Interviewer: The target is cyclic pyranopterin monophosphate synthase from a Planctomycetota bacterium.

Target sequence: MARTPDRKRALSHVERSKHGDGANTRSRMVDVGGKSPTERKATARASVRFPSPVVSALFAGRGPKGAITEIARAAGLLAAKRTAELIPMCHPLALSHLEILFRPRGERRIEVTCTAACVGPTGVEMEAMVGASVAALTIYDMTKALDHGIAIEEVELLEKRGGKSGVWRRRARRRAP

Starting minibinder: DDEFEEAKKLLRKVKDGILSGDPEEAIKQLEKLIKKLEKESGDDSDIIIQQMIRYMKAIIELLR

Here is the predicted structure of the unmutated complex.
């Protein structure tokens, strides 16, 4: 009864990787005549600016407000996965990696970055942009009672890699080493 | 403080649930944090905490 018992498990794991992140038989079938999936990676940022110097009080990790960034991370991750529902020209992608980080920049700004990756034929820069933006919007929405003047600024792609164009990086204007 | 560090650690598992498409553990962790924040919030004592709770409840609905 065991004519290749591991083949079913291996095939289902490969074919049904939870987000289709590259271990898939359809791509293995060479679906487009020589075009093969490649690793694609992108990093984007968004900054949340507060009119008052509240960043340490909100984000320094003391007490329950320290979880603001974890909630924003979850919202951004969900949005990045659902970018095709938000951005009409984007198709659903099986992301293999998403990471959202938060960095205080002085007492009035927190910078959000989102890095997305997949193995596939299209890039992930919109997923990175959406993830950073929605995490930033979530911070805004949770903190907006402090000040109507809170703003989200500098939504930008910082880096992308993979595909025909290789690596692109945003020029460092004021942060050149 | 230690309870919220544990909650932050547990929330990192939410990433795995979102990425895997298996949200049950993520929902459980969000529910635990909601209960902790509800104890800290009291009635109308902190609007930011109330917004955090609303957001976690909404995220649970999106995961279902």
């Amino acid at each position: 009864m065991a004519r290749t018992p591991d083949r079913k498990r291996a095939l289902s794991h490969v074919e049904r990787s939870k987000h289709g992140d590259g271990a898939n038989t359809r791509s293995r079938m060479v679906d487009v005549g020589g075009k093969s999936p490649t690793e694609r990676k992108a990093t984007a940022r968004a900054s949340v600016r507060f009119p008052s110097p509240v960043v340490s009080a909100l984000f320094a990790g003391r007490g329950p407000k320290g979880a603001i960034t974890e909630i924003a991370r979850a919202a951004g991750l969900l949005a990045a996965k659902r970018t095709a529902e938000l951005i009409p020209m984007c198709h659903p992608l099986a992301l293999s990696h998403l990471e959202i980080l938060f960095r205080p920049r002085g007492e009035r700004r927190i910078e959000v970055t989102c890095t997305a990756a997949c193995v596939g034929p299209t890039g992930v820069e919109m997923e990175a942009m959406v993830g950073a933006s929605v995490a930033a919007l979530t911070i805004y929405d949770m903190t907006k009672a402090l000040d109507h003047g809170i703003a989200i600024e500098e939504v930008e792609l910082l880096e992308k890699r993979g595909g025909k164009s290789g690596v692109w990086r945003r020029r460092a204007r004021r942060r050149a080493p | 403080d230690d309870e919220f560090e544990e909650a932050k650690k547990l929330l990192r598992k939410v990433k795995d649930g979102i990425l895997s498409g298996d949200p049950e553990e993520a929902i459980k962790q969000l529910e635990k944090l909601i209960k902790k924040l509800e104890k800290e919030s009291g009635d109308d004592s902190d609007i930011i905490i109330q917004q955090m709770i609303r957001y976690m409840k909404a995220i649970i609905e999106l995961l279902r």

Designer: Every structure and binding outcome here comes from computation rather than experiment.

Interviewer: The first trial gives the binder glutamate in place of both Leu33 and Ile48, and threonine in place of Tyr55. What happens?

Designer: It ranks far worse, with no reliable pose. In the parent, Ile48 nestles against target Ile68 and Leu146, while Tyr55 covers Ile71 and Met142. Polar replacements plausibly suit these greasy surfaces poorly.

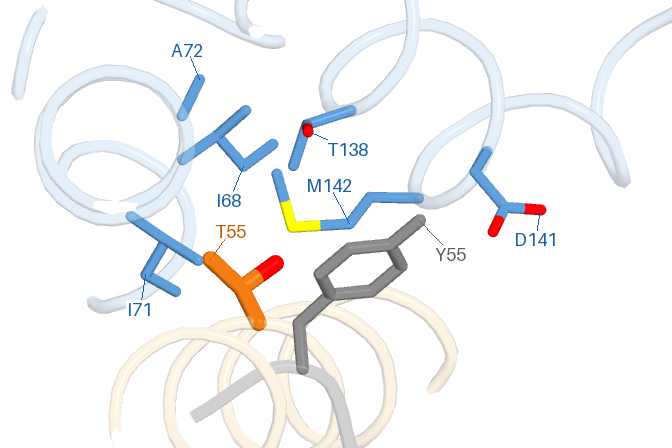
Threonine in place of Tyr55, overlaid on the parent's pose near target Ile71, Asp141 and Met142, with the old side chain gray, the new orange and the target blue. These views use one predicted model apiece and draw its polar contacts as dashes; the discussion ignores those that don't recur across predictions.

Interviewer: What about isoleucine in place of Lys8 and serine in place of Lys15?

Designer: The predicted effect is positive, making this the parent. Lys8 only grazed target Glu70, whereas isoleucine settles against Gly66 and Ala67, probably a better home for a nonpolar group. Ser15 loosens its touch on target Leu77, and binder Arg12 gains a salt bridge to Glu70.

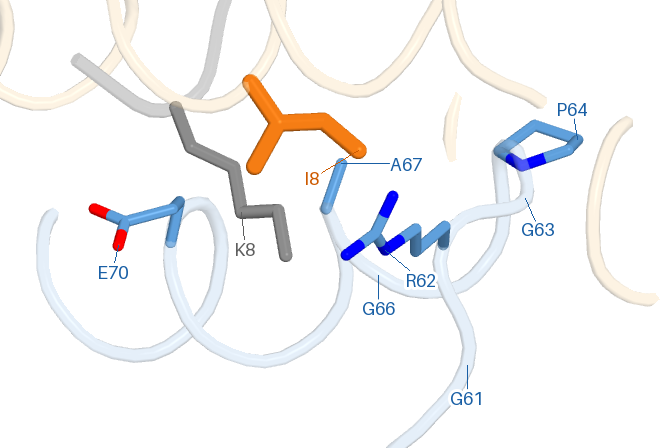
Isoleucine in place of Lys8, near target Gly66, Ala67 and Glu70.

Interviewer: And alanine in place of Gly42, glycine in place of Gln51 and glutamate in place of Met52?

Designer: They are predicted to improve binding, and all carry forward. The contacts hardly explain why: Ala42 lies off the interface, Gly51 gives up a hydrogen bond to target Asp141, and Glu52 keeps only Ala67 and Ile71 among methionine's partners. Binder Phe4 and Leu11 do gain contacts.

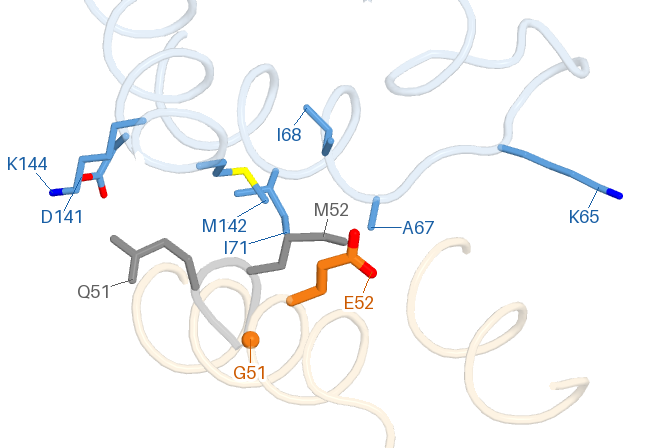
Glutamate in place of Met52 and glycine in place of Gln51, near target Ile71, Asp141 and Met142.

Interviewer: How does arginine in place of both Glu31 and Asp43 fare?

Designer: Far worse in the ranking. Neither position engages the target before or after, so contacts leave this unexplained.

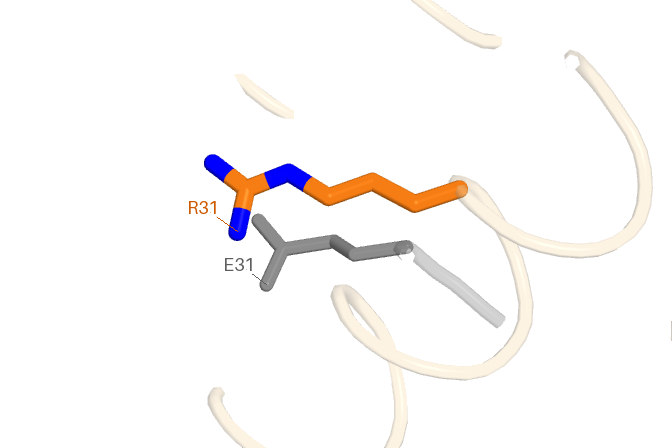
Arginine in place of Glu31, with no target residue close enough to show.

Interviewer: Leucine in place of both Ile48 and Met56?

Designer: The predicted effect is strongly negative. Position 48 makes no lasting contact in this parent or the variant, and Leu56 still meets target Ile71. Binder Glu52 loses target Ala67, so branched leucine may subtly disturb the fit nearby.

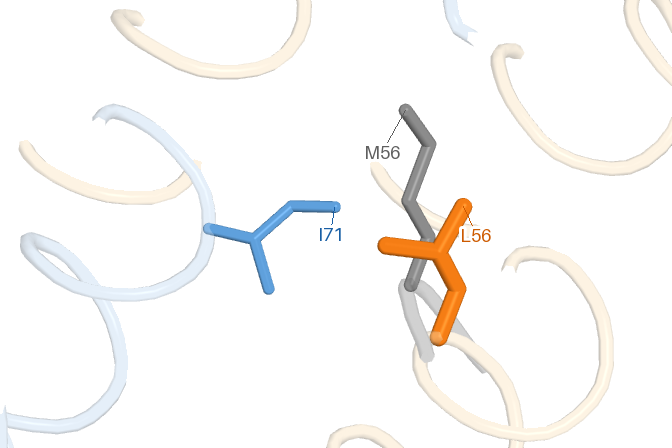
Leucine in place of Met56, beside target Ile71.

Interviewer: What of glutamine in place of Ser15, lysine in place of Asp16 and aspartate in place of Tyr55?

Designer: These are predicted to impair binding greatly. The pose shifts, and although Gln15 hydrogen-bonds to target Glu70, Lys16 forfeits a salt bridge to Arg73. Where tyrosine hydrogen-bonded to target Asp141, Asp55 brings a like charge, which probably repels it.

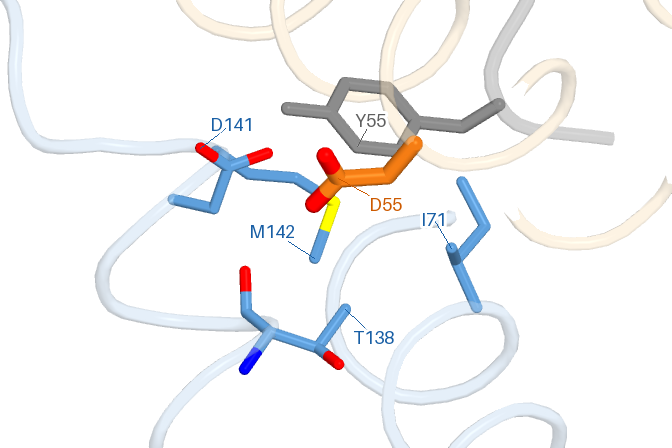
Aspartate in place of Tyr55, near target Ile71, Asp141 and Met142.

Interviewer: Suppose we take glutamate in place of Ile18 and serine in place of Met56.

Designer: That ranks far worse, and its placement becomes uncertain. Ile18 rested on target Leu77 and Leu78, and Met56 on Ile71. Both replacements presumably remove useful hydrophobic cover.

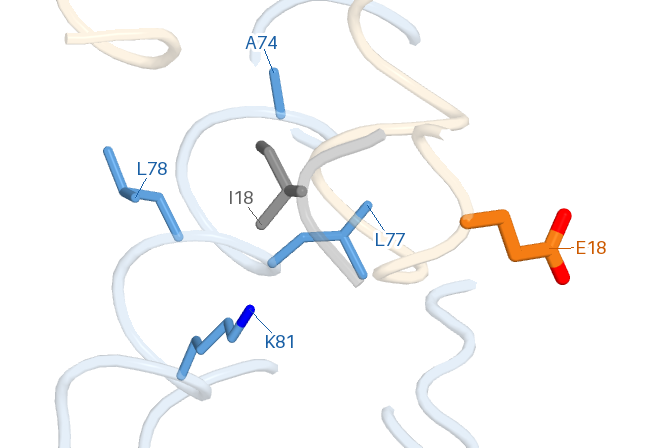
Glutamate in place of Ile18, overlaid on the parent's pose near target Leu77, Leu78 and Lys81.

Interviewer: And glutamate in place of Ser20, with leucine in place of both Ile48 and Met56?

Designer: Predicted binding is heavily impaired. Glu20 merely brushes target Lys81, Leu48 reaches Lys65 and Leu56 stays on Ile71, while binder Tyr55 loses its bond to the Asp141 backbone. The added acid does not rescue the leucine pair.

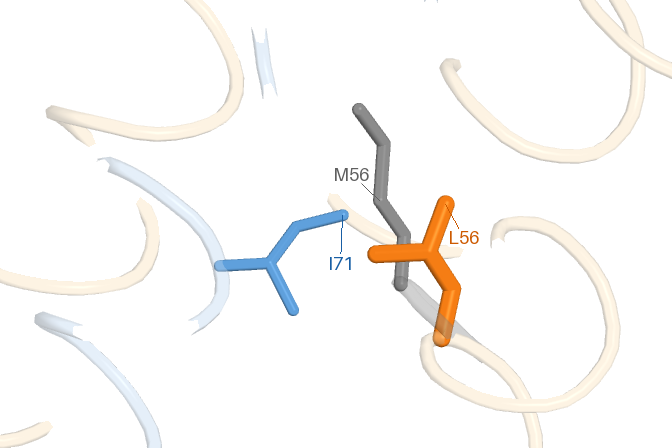
Leucine in place of Met56, next to target Ile71.

Interviewer: Serine in place of Ile8, and lysine in place of Ile18?

Designer: The variant ranks far worse and has no dependable docking. Ile8 lay against target Ala67 and Glu70, and Ile18 against Leu77 and Leu78. Either charge at position 18 has now accompanied a steep drop, suggesting it needs a nonpolar residue, though neither mutation came alone.

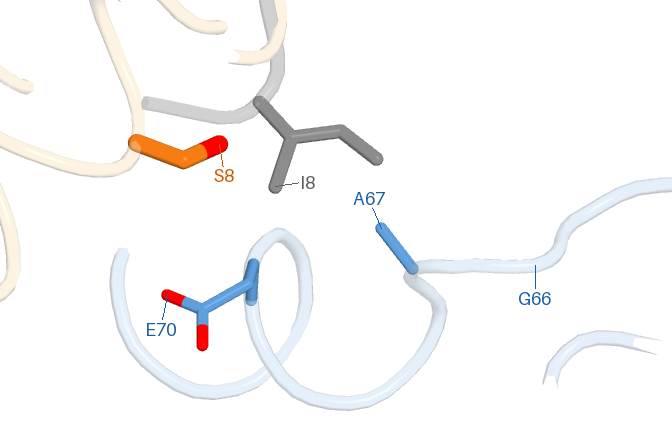
Serine in place of Ile8, with target Gly66, Ala67 and Glu70.

Interviewer: How about aspartate in place of Glu5, and leucine in place of both Ile48 and Ile59?

Designer: The predicted effect is negative. Asp5 stays clear of the target and Leu48 touches Lys65. Ile59 spanned target Ala74 and Ala75, but leucine keeps only Ala75, so branching may matter against this small-residue surface.

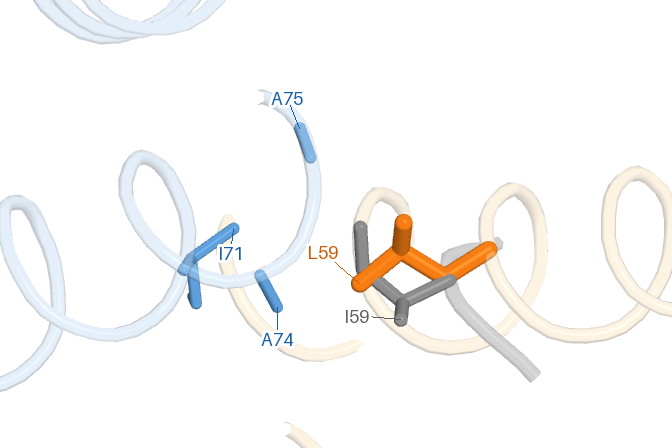
Leucine in place of Ile59, near target Ile71, Ala74 and Ala75.

Interviewer: Leucine in place of Ser41, aspartate in place of Ser45 and glutamate in place of Lys57?

Designer: Together they rank far worse. None of these positions holds the target in either design. They might affect the binder's loop or third helix, but the contacts offer no clear cause.

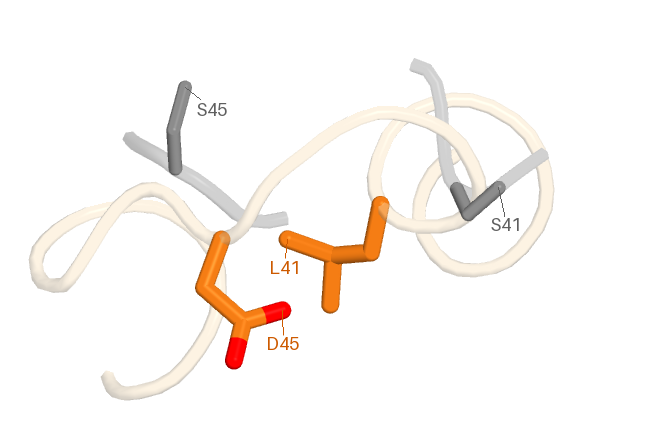
Leucine in place of Ser41 and aspartate in place of Ser45, with the parent overlaid on the new pose and no target residue nearby.

Interviewer: What follows from alanine in place of Leu19 and phenylalanine in place of Leu62?

Designer: They are predicted to impair binding. Leu19 reached target Leu95, His97 and Leu98, whereas alanine only skims Lys81 and Leu98. Phe62 preserves the contact with target Leu78 and the backbone bond to Arg82, so the shortening at 19 seems the likelier cause.

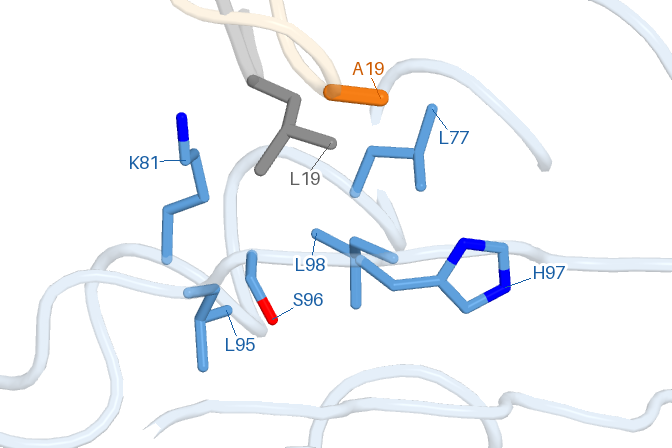
Alanine in place of Leu19, near target Leu95, His97 and Leu98.

Interviewer: And tyrosine in place of Ser15, with methionine in place of Leu63?

Designer: The predicted effect is sharply negative. Tyr15 extends from target Ala74 to Leu77, but binder Ile18 loses Leu77, perhaps crowded out by the ring. Met63 also abandons leucine's contact with target Leu78.

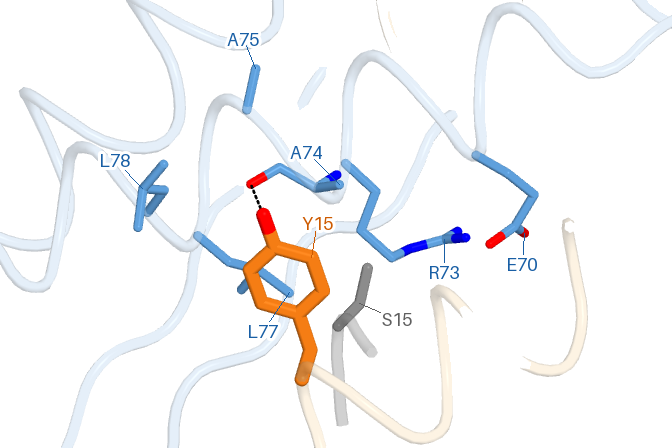
Tyrosine in place of Ser15, near target Arg73, Ala74 and Leu77.

Interviewer: Methionine in place of both Ile59 and Leu62?

Designer: This ranks far worse, although Met59 retains target Ala74 and Ala75, and Met62 retains Leu78 and Arg82. Flexible methionine may cost more to hold still, but the contacts do not settle it.

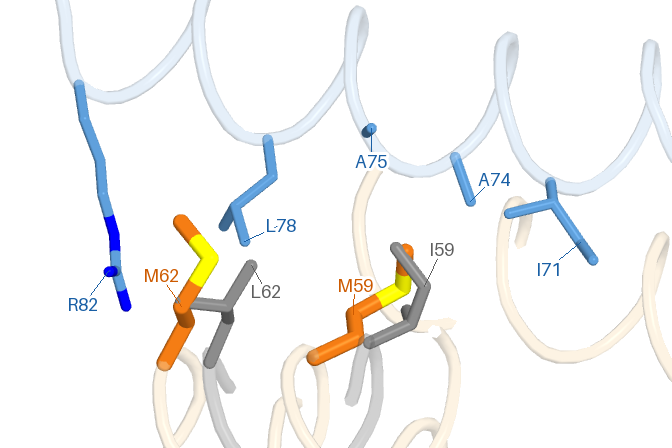
Methionine in place of Ile59 and Leu62, near target Ala74, Ala75, Leu78 and Arg82.

Interviewer: What about valine in place of Ile8, methionine in place of Arg12 and isoleucine in place of Glu52?

Designer: Predicted binding is essentially unchanged, so the parent stays. Val8 keeps target Ala67, Met12 loses the salt bridge to Glu70, and Ile52 trades Ile71 for Pro64 and Ile68. Gains and losses may cancel.

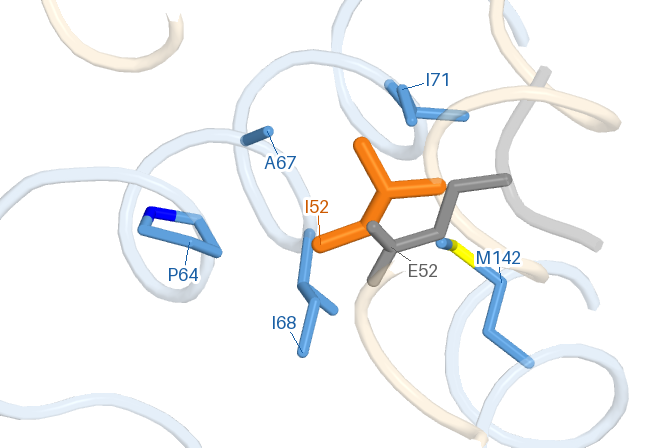
Isoleucine in place of Glu52, near target Pro64, Ala67, Ile68 and Ile71.

Interviewer: And valine in place of Tyr55, with glycine in place of Ala58?

Designer: The pair ranks better and becomes the parent. Valine drops tyrosine's hydrogen bonds to target Asp141 but still lies against Ile71, Asp141 and Met142, while Gly58 stays off the target. Given the earlier threonine and aspartate variants, nonpolar cover may matter more here than hydrogen bonding, though Gly58 could share the credit.

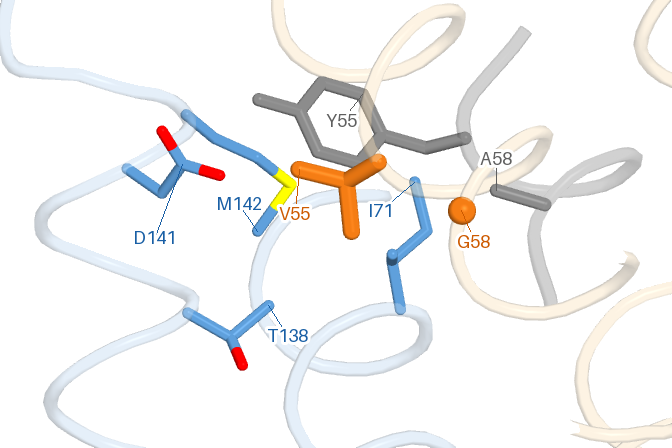
Valine in place of Tyr55 and glycine in place of Ala58, near target Ile71, Asp141 and Met142.

Interviewer: Which design comes out best overall?

Designer: That one, which ranks far above the start and has a confidently predicted interface. It carries Ile8, Ser15, Ala42, Gly51, Glu52, Val55 and Gly58.

Final sequence: DDEFEEAIKLLRKVSDGILSGDPEEAIKQLEKLIKKLEKESADDSDIIIQGEIRVMKGIIELLR

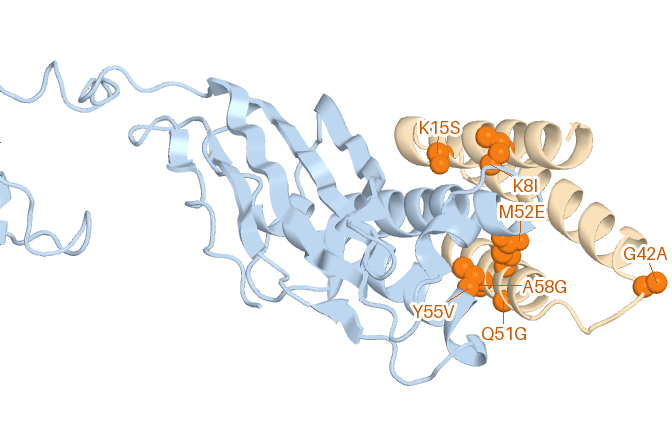
The final complex, with the target pale blue, the binder pale orange and side chains that differ from the start as orange spheres.

Interviewer: What does this target want from a binder?

Designer: The predictions favor nonpolar side chains from the binder's first and third helices, laid along the target helix containing Ala67, Ile71 and Leu78. On the first, Ile8 meets target Ala67, Ile18 covers Leu77 and Leu78, and Leu19 reaches Leu98, with a small serine at 15. On the third, Ile48 meets target Ile68 and Leu146, Val55 and Met56 cover Ile71, Ile59 sits on Ala75, and Leu62 and Leu63 meet Leu78. Salt bridges complete the final model, from binder Arg12 to target Glu70 and from binder Arg54 to target Asp141.

Since mutations always came in groups, the cautions are inferences. The predictions disfavor charge at binder positions 18, 48 and 55, polar residues at 8 and 56, bulk at 15 and shortening at 19. Even conservative swaps among the third helix's hydrophobic residues, and mutations away from the interface, can rank much worse.